# Nanobody variants against a Weeksellaceae lysozyme inhibitor domain

The starting design is a 126-residue nanobody modelled against the strands and loops of a C-type lysozyme inhibitor domain-containing protein from Weeksellaceae.

Target: MKNCFLVLTLAATLFTACSKPENNNTENAESSLEQEAQILKCENGSTLTAIYFADGDMVAVKIKKDQEKEEKLSARGTNQNGDPFFGNSTYTWELLEDGKAGRLTHKDGSDCIYR

Starting design: EVQLVESGGGLVQAGGSLRLFCAASGFSIGLYNMAWLRQAPGKRREWVADIFSGGSPYYADSVKDRFTISRDNAKNTVSLQMNSLKPEDTAIYFCARARFTLGASRRDPDKYVEYWGQGTQVTVSS

Computed backbone of the complex, before any changes:
């Protein structure tokens, strides 16, 4: 079949542009060592997409709040309860409920719990 | 609820190999540091290996080059491959979710470990 030729040679191989490479987040560069996206909601209707990826020994997280630009937050340690938290100059993302929820806090002090 | 369930323990002759498995539920292991600890008869629990959330593994000197910790985030499992087993490796092995810490807390399991599994017995006969 025509698509077998193109797919096998280009789409399934060189055509990394046509075919996704093996979907193994651990085999690509650090940003491609991504876990599945989590889509979380705040009570105010805001939506947060969180994608964790390997960044040295720890994971970092890429967050996208609503339609804002995606931001990278680096691991900053754990709180007194042992829950991981992440941050950059704009946001802090603190895991809650064994990682099933989190508190996103903006540098202006506003926050919400996303579930 | 957080649960950790170990399996793969058993009786093996010195020089043999075993692979331990830890099935986690209630959280995503890829977001946490995961560890194996062990308790030999009459001894306190000691750290064996851990794997940090980013995937980096670390080992106690006594098991380095013989044991390999690994994980499968998609299956939510942690494994410990144990090769070249010695009688002194005889212990109950525990899977654990560890706190993010830098440095010495591995020496204090009560502060290092957030959640413990039930344990699986490994017995290495001469």
């Amino acid at each position: 079949m025509k698509n077998c030729f193109l797919v096998l040679t280009l789409a399934a191989t060189l055509f990394t542009a046509c075919s996704k490479p093996e979907n193994n987040n651990t085999e690509n560069a650090e940003s491609s060592l991504e876990q599945e996206a989590q889509i979380l909601k705040c009570e105010n209707g805001s939506t947060l997409t969180a994608i964790y990826f390997a960044d040295g020994d720890m994971v970092a997280v890429k967050i996208k709040k609503d339609q804002e630009k995606e931001e990278k937050l680096s691991a900053r340690g754990t709180n007194q309860n042992g829950d991981p938290f992440f941050g950059n100059s704009t946001y802090t993302w603190e895991l809650l409920e064994d990682g099933k929820a989190g508190r996103l806090t903006h540098k202006d002090g506003s926050d919400c719990i996303y579930r | 609820e957080v649960q950790l369930v170990e399996s793969g323990g058993g009786l093996v002759q010195a020089g043999g190999s075993l692979r331990l498995f830890c099935a986690a539920s209630g959280f995503s292991i890829g977001l946490y540091n995961m560890a194996w600890l062990r308790q030999a008869p009459g001894k306190r629990r000691e750290w064996v290996a851990d794997i940090f959330s980013g995937g980096s593994p670390y080992y106690a000197d006594s098991v380095k080059d013989r044991f390999t910790i690994s994980r499968d985030n998609a299956k939510n499992t942690v494994s410990l491959q144990m090769n070249s087993l010695k009688p002194e490796d005889t212990a109950i092995y525990f899977c654990a979710r560890a706190r993010f810490t830098l440095g010495a807390s591995r020496r204090d399991p009560d502060k290092y470990v957030e959640y413990w599994g039930q344990g699986t017995q490994v017995t290495v006969s001469s």

In CDR1, Leu31 rests against target Tyr52 and Leu95, while Tyr32 hydrogen-bonds to the backbone of target Asp98 and Gly99. CDR2 gathers around target Asp57, Met58 and Val59. In CDR3, Arg97 forms a salt bridge with target Asp98, and Phe100 lies against target Met58, Gly77 and Thr78.

All structures and binding changes here come from computer prediction, not laboratory measurement. Numbering is sequential along each chain, and every replacement is in the nanobody.

## 1. Leu31 to Ile

Q: What does changing Leu31 to Ile do?

A: Computed binding goes down sharply. Leucine sits against target Tyr52 and Leu95, whereas the variant has no reliable placement. Both side chains are hydrophobic, so shape probably matters here.

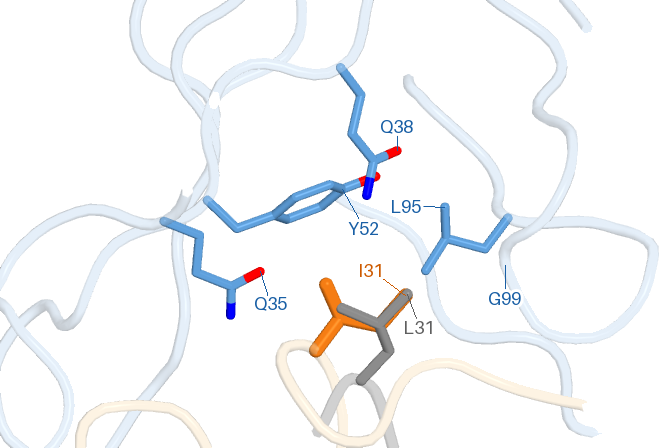
Leu31 to Ile near target Tyr52 and Leu95, with the old side chain gray, the new one orange and target residues blue. Throughout, dashed lines are the polar contacts of just the one model drawn; only those that persist from model to model count as bonds in the text.

## 2. Gly30 to Phe

Q: How does Gly30 to Phe fare?

A: Computed binding goes down. Glycine's backbone hydrogen bond to target Gln35 gives way to ring contacts with target Gln35, Tyr52, Phe53 and Val59. New polar contacts also appear elsewhere, so the contacts alone do not explain the decline.

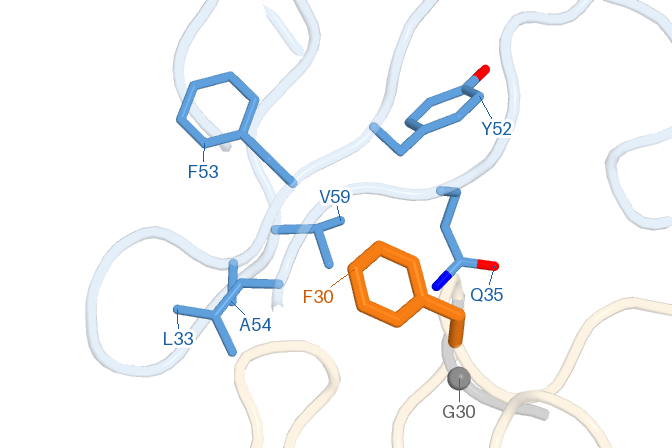
Gly30 to Phe near target Gln35, Tyr52, Phe53 and Val59.

## 3. Phe27 to His

Q: What follows from Phe27 to His?

A: Computed binding goes far down. Phenylalanine leans on target Asp98, and with histidine the model cannot place the nanobody confidently. The larger, less polar ring may help support CDR1.

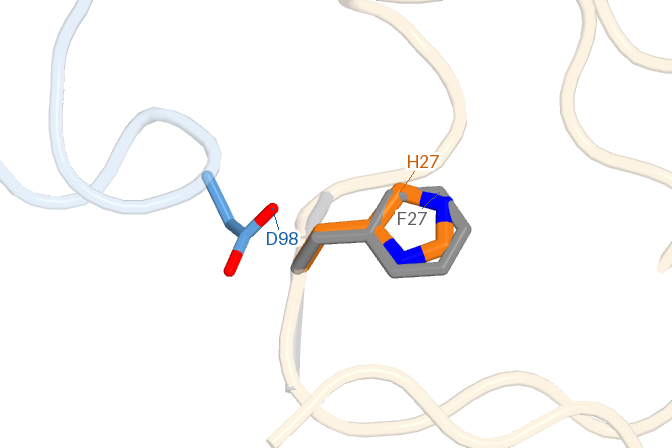
Phe27 to His near target Asp98, with the variant laid onto the earlier pose.

## 4. Gly55 to Leu

Q: What happens with Gly55 to Leu in CDR2?

A: Computed binding drops steeply. Glycine only grazes target Asp57, yet the variant yields no dependable complex. The loop may need a backbone shape that glycine adopts more easily.

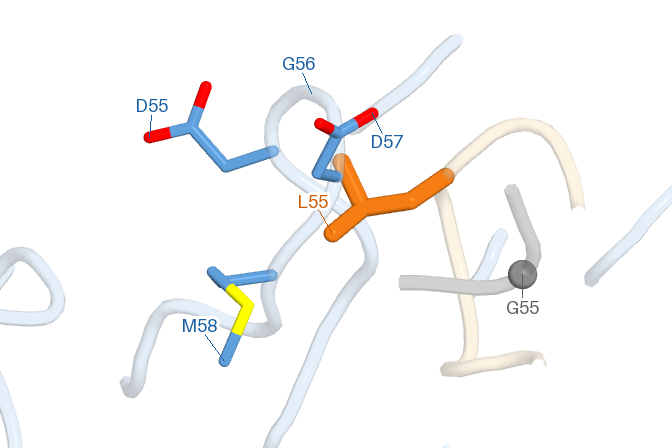
Gly55 to Leu near target Gly56 and Asp57, overlaid on the earlier pose.

## 5. Ser53 to Ile

Q: How does the design respond to Ser53 to Ile?

A: The replacement sends computed binding far down. Serine touches target Val59 and hydrogen-bonds to its backbone. Isoleucine has no hydroxyl to make that bond, and its placement is uncertain.

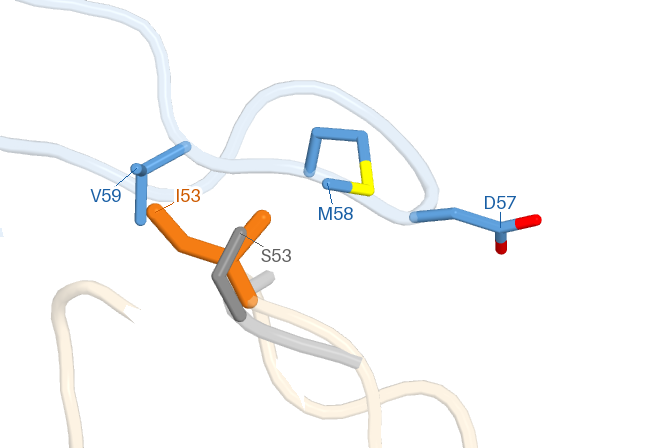
Ser53 to Ile near target Asp57, Met58 and Val59, overlaid on the earlier pose.

## 6. Tyr115 to His

Q: What is the effect of Tyr115 to His in CDR3?

A: Computed binding stays about level, and the working design keeps tyrosine. Either ring only brushes target Asp98. Binder Tyr32 gains a hydrogen bond to target Asp83, without evident benefit.

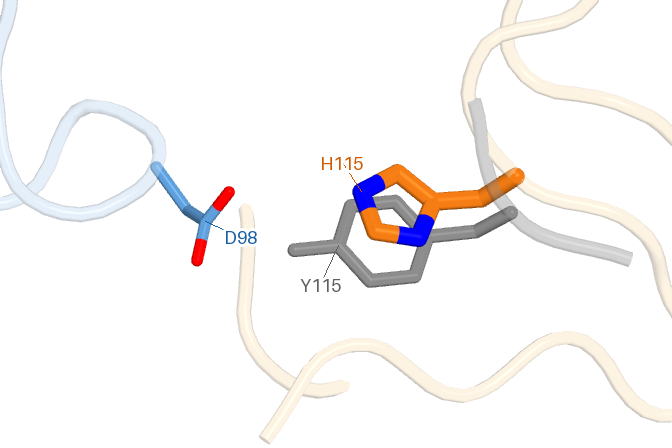
Tyr115 to His beside target Asp98.

## 7. Gly30 to Gln

Q: What does Gly30 to Gln do?

A: Computed binding goes down heavily. Glycine's backbone bonds to target Gln35, but glutamine gives no trustworthy arrangement to compare. Its long side chain may be hard to accommodate.

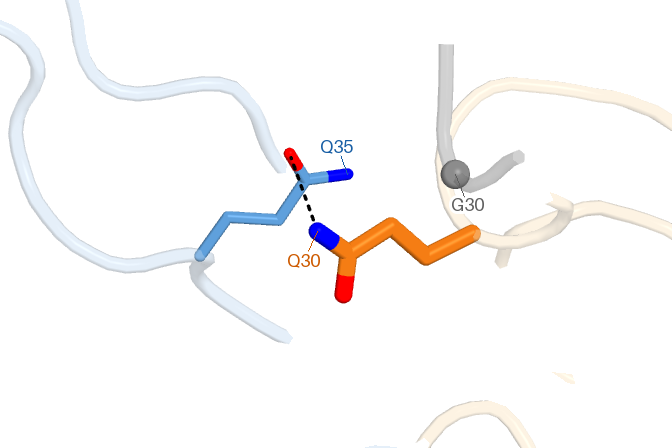
Gly30 to Gln beside target Gln35.

## 8. Glu114 to Val

Q: How does Glu114 to Val fare?

A: Computed binding goes up, and this variant becomes the working design. Glutamate holds a negative charge near target Asp83 and Asp98, while neutral valine lightly touches target Asn81 and Gly82. Relief of repulsion is the likely reason. Binder Gly26 and Tyr32 also gain hydrogen bonds to target Lys100 and Asp83, respectively, and binder Asn33 meets target Met58.

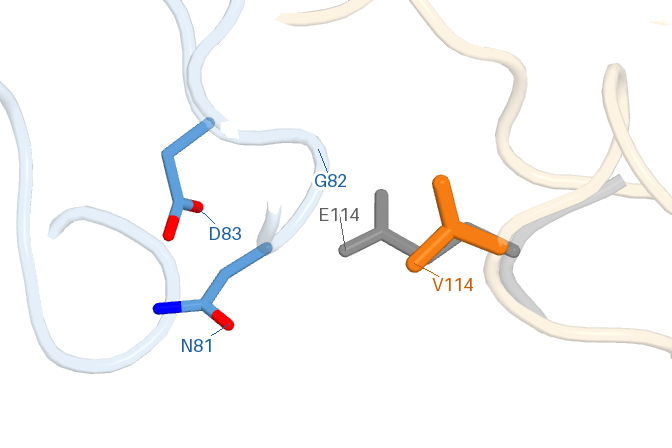
Glu114 to Val near target Asn81, Gly82 and Asp83.

## 9. Ser53 to Leu

Q: With Val114 in place, what comes of Ser53 to Leu?

A: Computed binding falls a long way. Leucine contacts target Gln35 and Val59 but gives up serine's hydrogen bond. Binder Gly54 loses its backbone bond to target Asp57, and binder Ser56 stops resting on that residue, suggesting that the added bulk displaces CDR2.

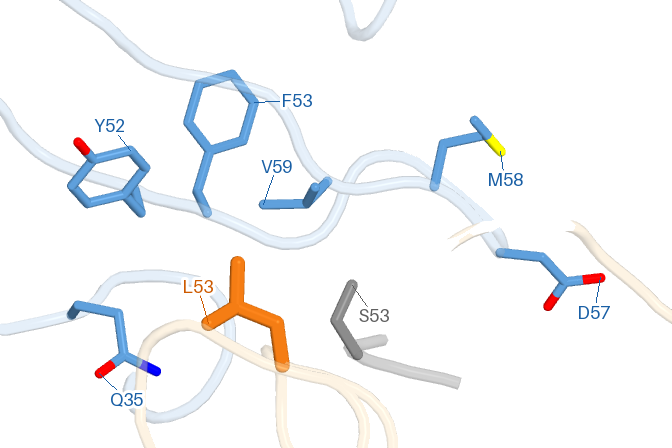
Ser53 to Leu near target Gln35, Asp57 and Val59.

## 10. Gly30 to Ser

Q: What happens with Gly30 to Ser?

A: This replacement raises computed binding and joins Val114 in the working design. Serine keeps the backbone hydrogen bond to target Gln35 and bonds to it through the side chain as well. A short polar group seems to fit where phenylalanine and glutamine do not.

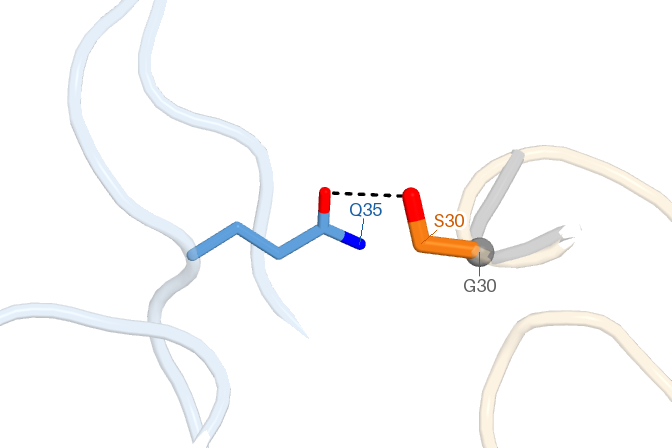
Gly30 to Ser beside target Gln35, with the old binder laid onto the new pose.

## 11. Ser53 to Ile

Q: How does Ser53 to Ile fare in a nanobody carrying Ser30 and Val114?

A: Again, computed binding goes down sharply. The hydroxyl that bonds to target Val59 is gone, and no convincing complex emerges despite the two retained replacements.

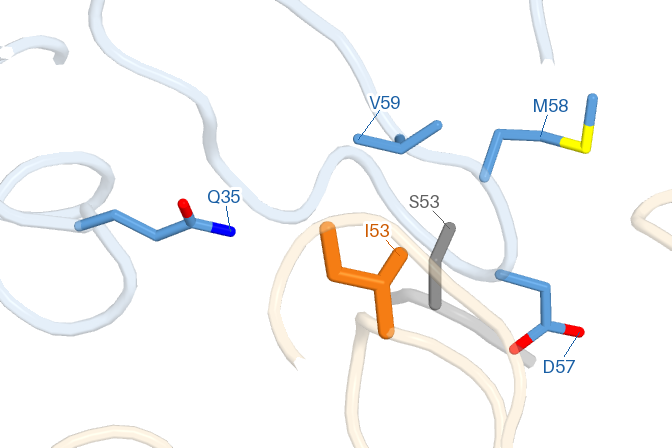
Ser53 to Ile near target Gln35, Asp57, Met58 and Val59.

## 12. Leu31 to Asn

Q: What is the effect of Leu31 to Asn?

A: Computed binding goes far down, and the nanobody's position becomes uncertain. A polar amide is probably a poor substitute for leucine against the hydrophobic surface of target Tyr52 and Leu95.

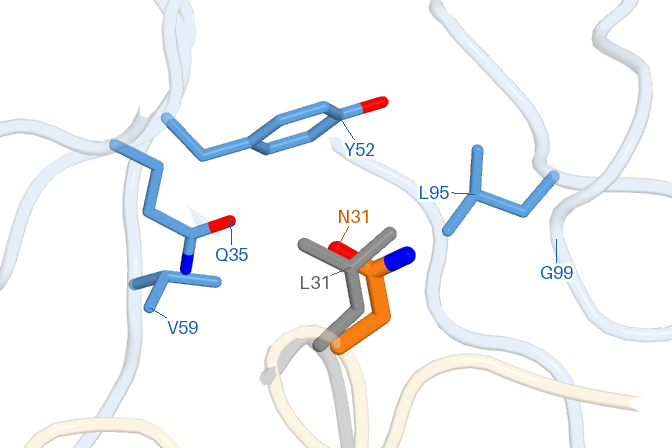
Leu31 to Asn near target Tyr52 and Leu95, overlaid on the earlier pose.

## 13. Ser53 to Arg

Q: What follows from Ser53 to Arg?

A: Computed binding takes a large drop, with no reliable placement. Arginine can donate hydrogen bonds, but it is probably too long to reproduce serine's close approach to the backbone of target Val59.

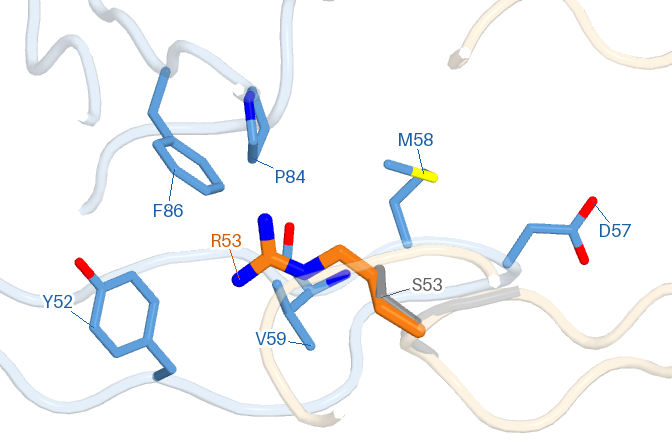
Ser53 to Arg near target Tyr52, Val59 and Phe86, overlaid on the earlier pose.

## 14. Phe100 to Tyr

Q: How does the design respond to Phe100 to Tyr?

A: Computed binding goes up, so the working design takes on Tyr100. The ring still lies against target Met58 and Gly77 and now reaches target Ala75 and Pro84. Its packing against target Thr78 gives way to a backbone hydrogen bond, while binder Arg99 settles against that threonine. The gain may reflect better seating of CDR3, since no bond from the new hydroxyl is seen.

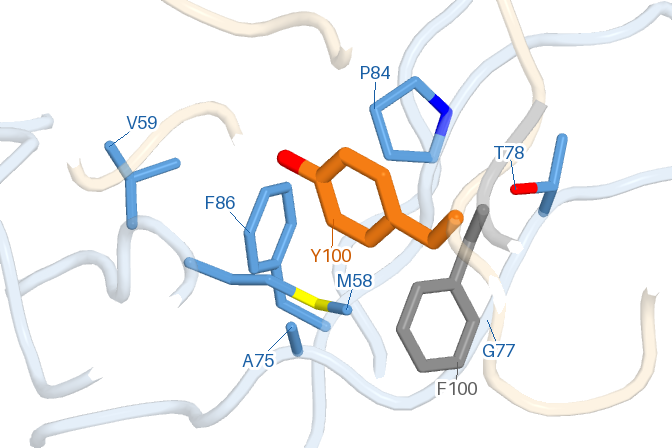
Phe100 to Tyr near target Met58, Ala75, Gly77, Thr78 and Pro84.

## 15. Ser53 to Leu

Q: What does Ser53 to Leu do once the nanobody has Tyr100?

A: Computed binding goes down steeply, this time without a dependable complex. Added bulk and the loss of serine's bond to target Val59 remain the likely causes.

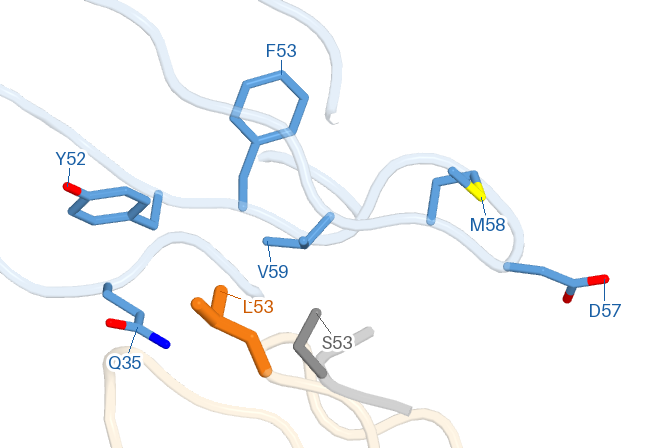
Ser53 to Leu near target Gln35, Tyr52 and Val59.

## 16. Ser56 to Pro

Q: What comes of Ser56 to Pro?

A: Computed binding falls sharply, and the placement is unresolved. Serine touches target Asp57 and hydrogen-bonds to it. Proline has neither a hydroxyl nor a backbone NH to donate, and its ring may distort the loop.

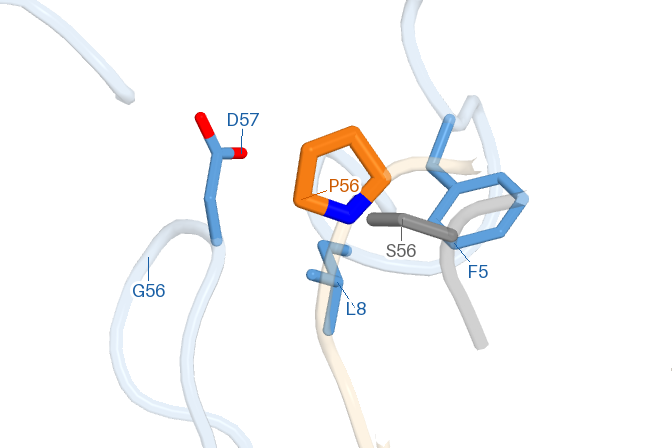
Ser56 to Pro near target Gly56 and Asp57.

## 17. Phe52 to Ile

Q: How does Phe52 to Ile fare?

A: Computed binding goes down by a wide margin. Phenylalanine spans target Asp57 and Met58, whereas isoleucine reaches only the aspartate. Binder Tyr100 also loses contact with target Ala75 and Pro84, and binder Arg99 loses a hydrogen bond to the backbone of target Asn79. The ring may therefore help position CDR3.

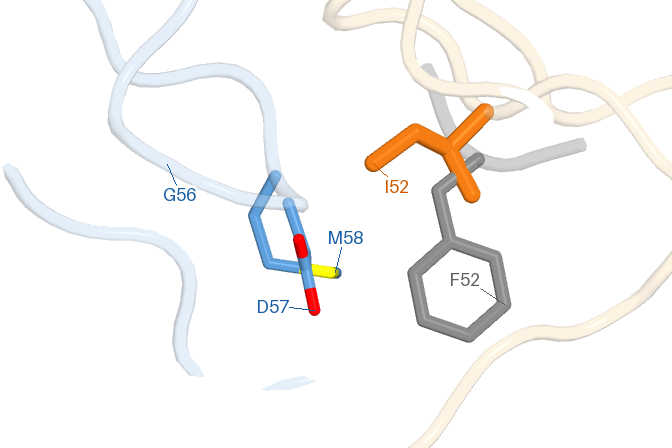
Phe52 to Ile near target Gly56, Asp57 and Met58.

## The resulting design and what the target wants

The best design combines Gly30 to Ser, Phe100 to Tyr and Glu114 to Val. Its computed binding is far above that of the start, and its interface is predicted with confidence.

Final design: EVQLVESGGGLVQAGGSLRLFCAASGFSISLYNMAWLRQAPGKRREWVADIFSGGSPYYADSVKDRFTISRDNAKNTVSLQMNSLKPEDTAIYFCARARYTLGASRRDPDKYVVYWGQGTQVTVSS

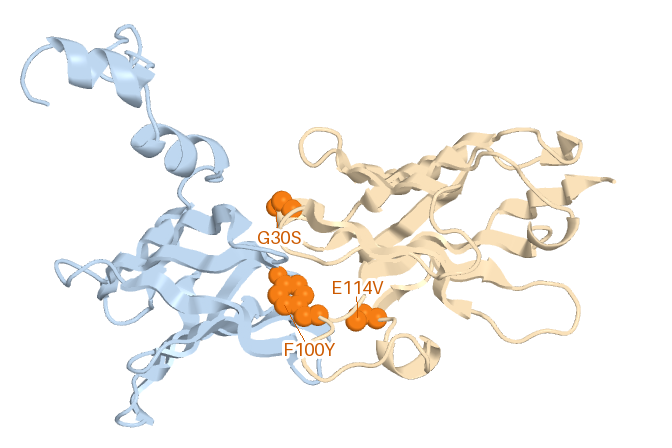
The whole final complex, with the target pale blue, the binder pale orange and side chains that differ from the start as orange spheres.

In CDR1, the predictions favor phenylalanine at 27 beside target Asp98, a small hydrogen-bonding residue at 30 for target Gln35, and leucine at 31 against target Tyr52 and Leu95. In CDR2, they favor an aromatic ring at 52, glycine at 55, and serines at 53 and 56 to bond with target Val59 and Asp57, respectively.

In CDR3, they favor tyrosine at 100 and a neutral residue such as valine at 114, near target Asp83 and Asp98. Binder Tyr32 and Arg97 engage those aspartates in the final model, though neither is varied here. The predictions argue against negative charge near that acidic pair, large side chains at binder positions 30, 53 and 55, and proline at 56. Even the modest change from leucine to isoleucine at 31 is expected to be costly.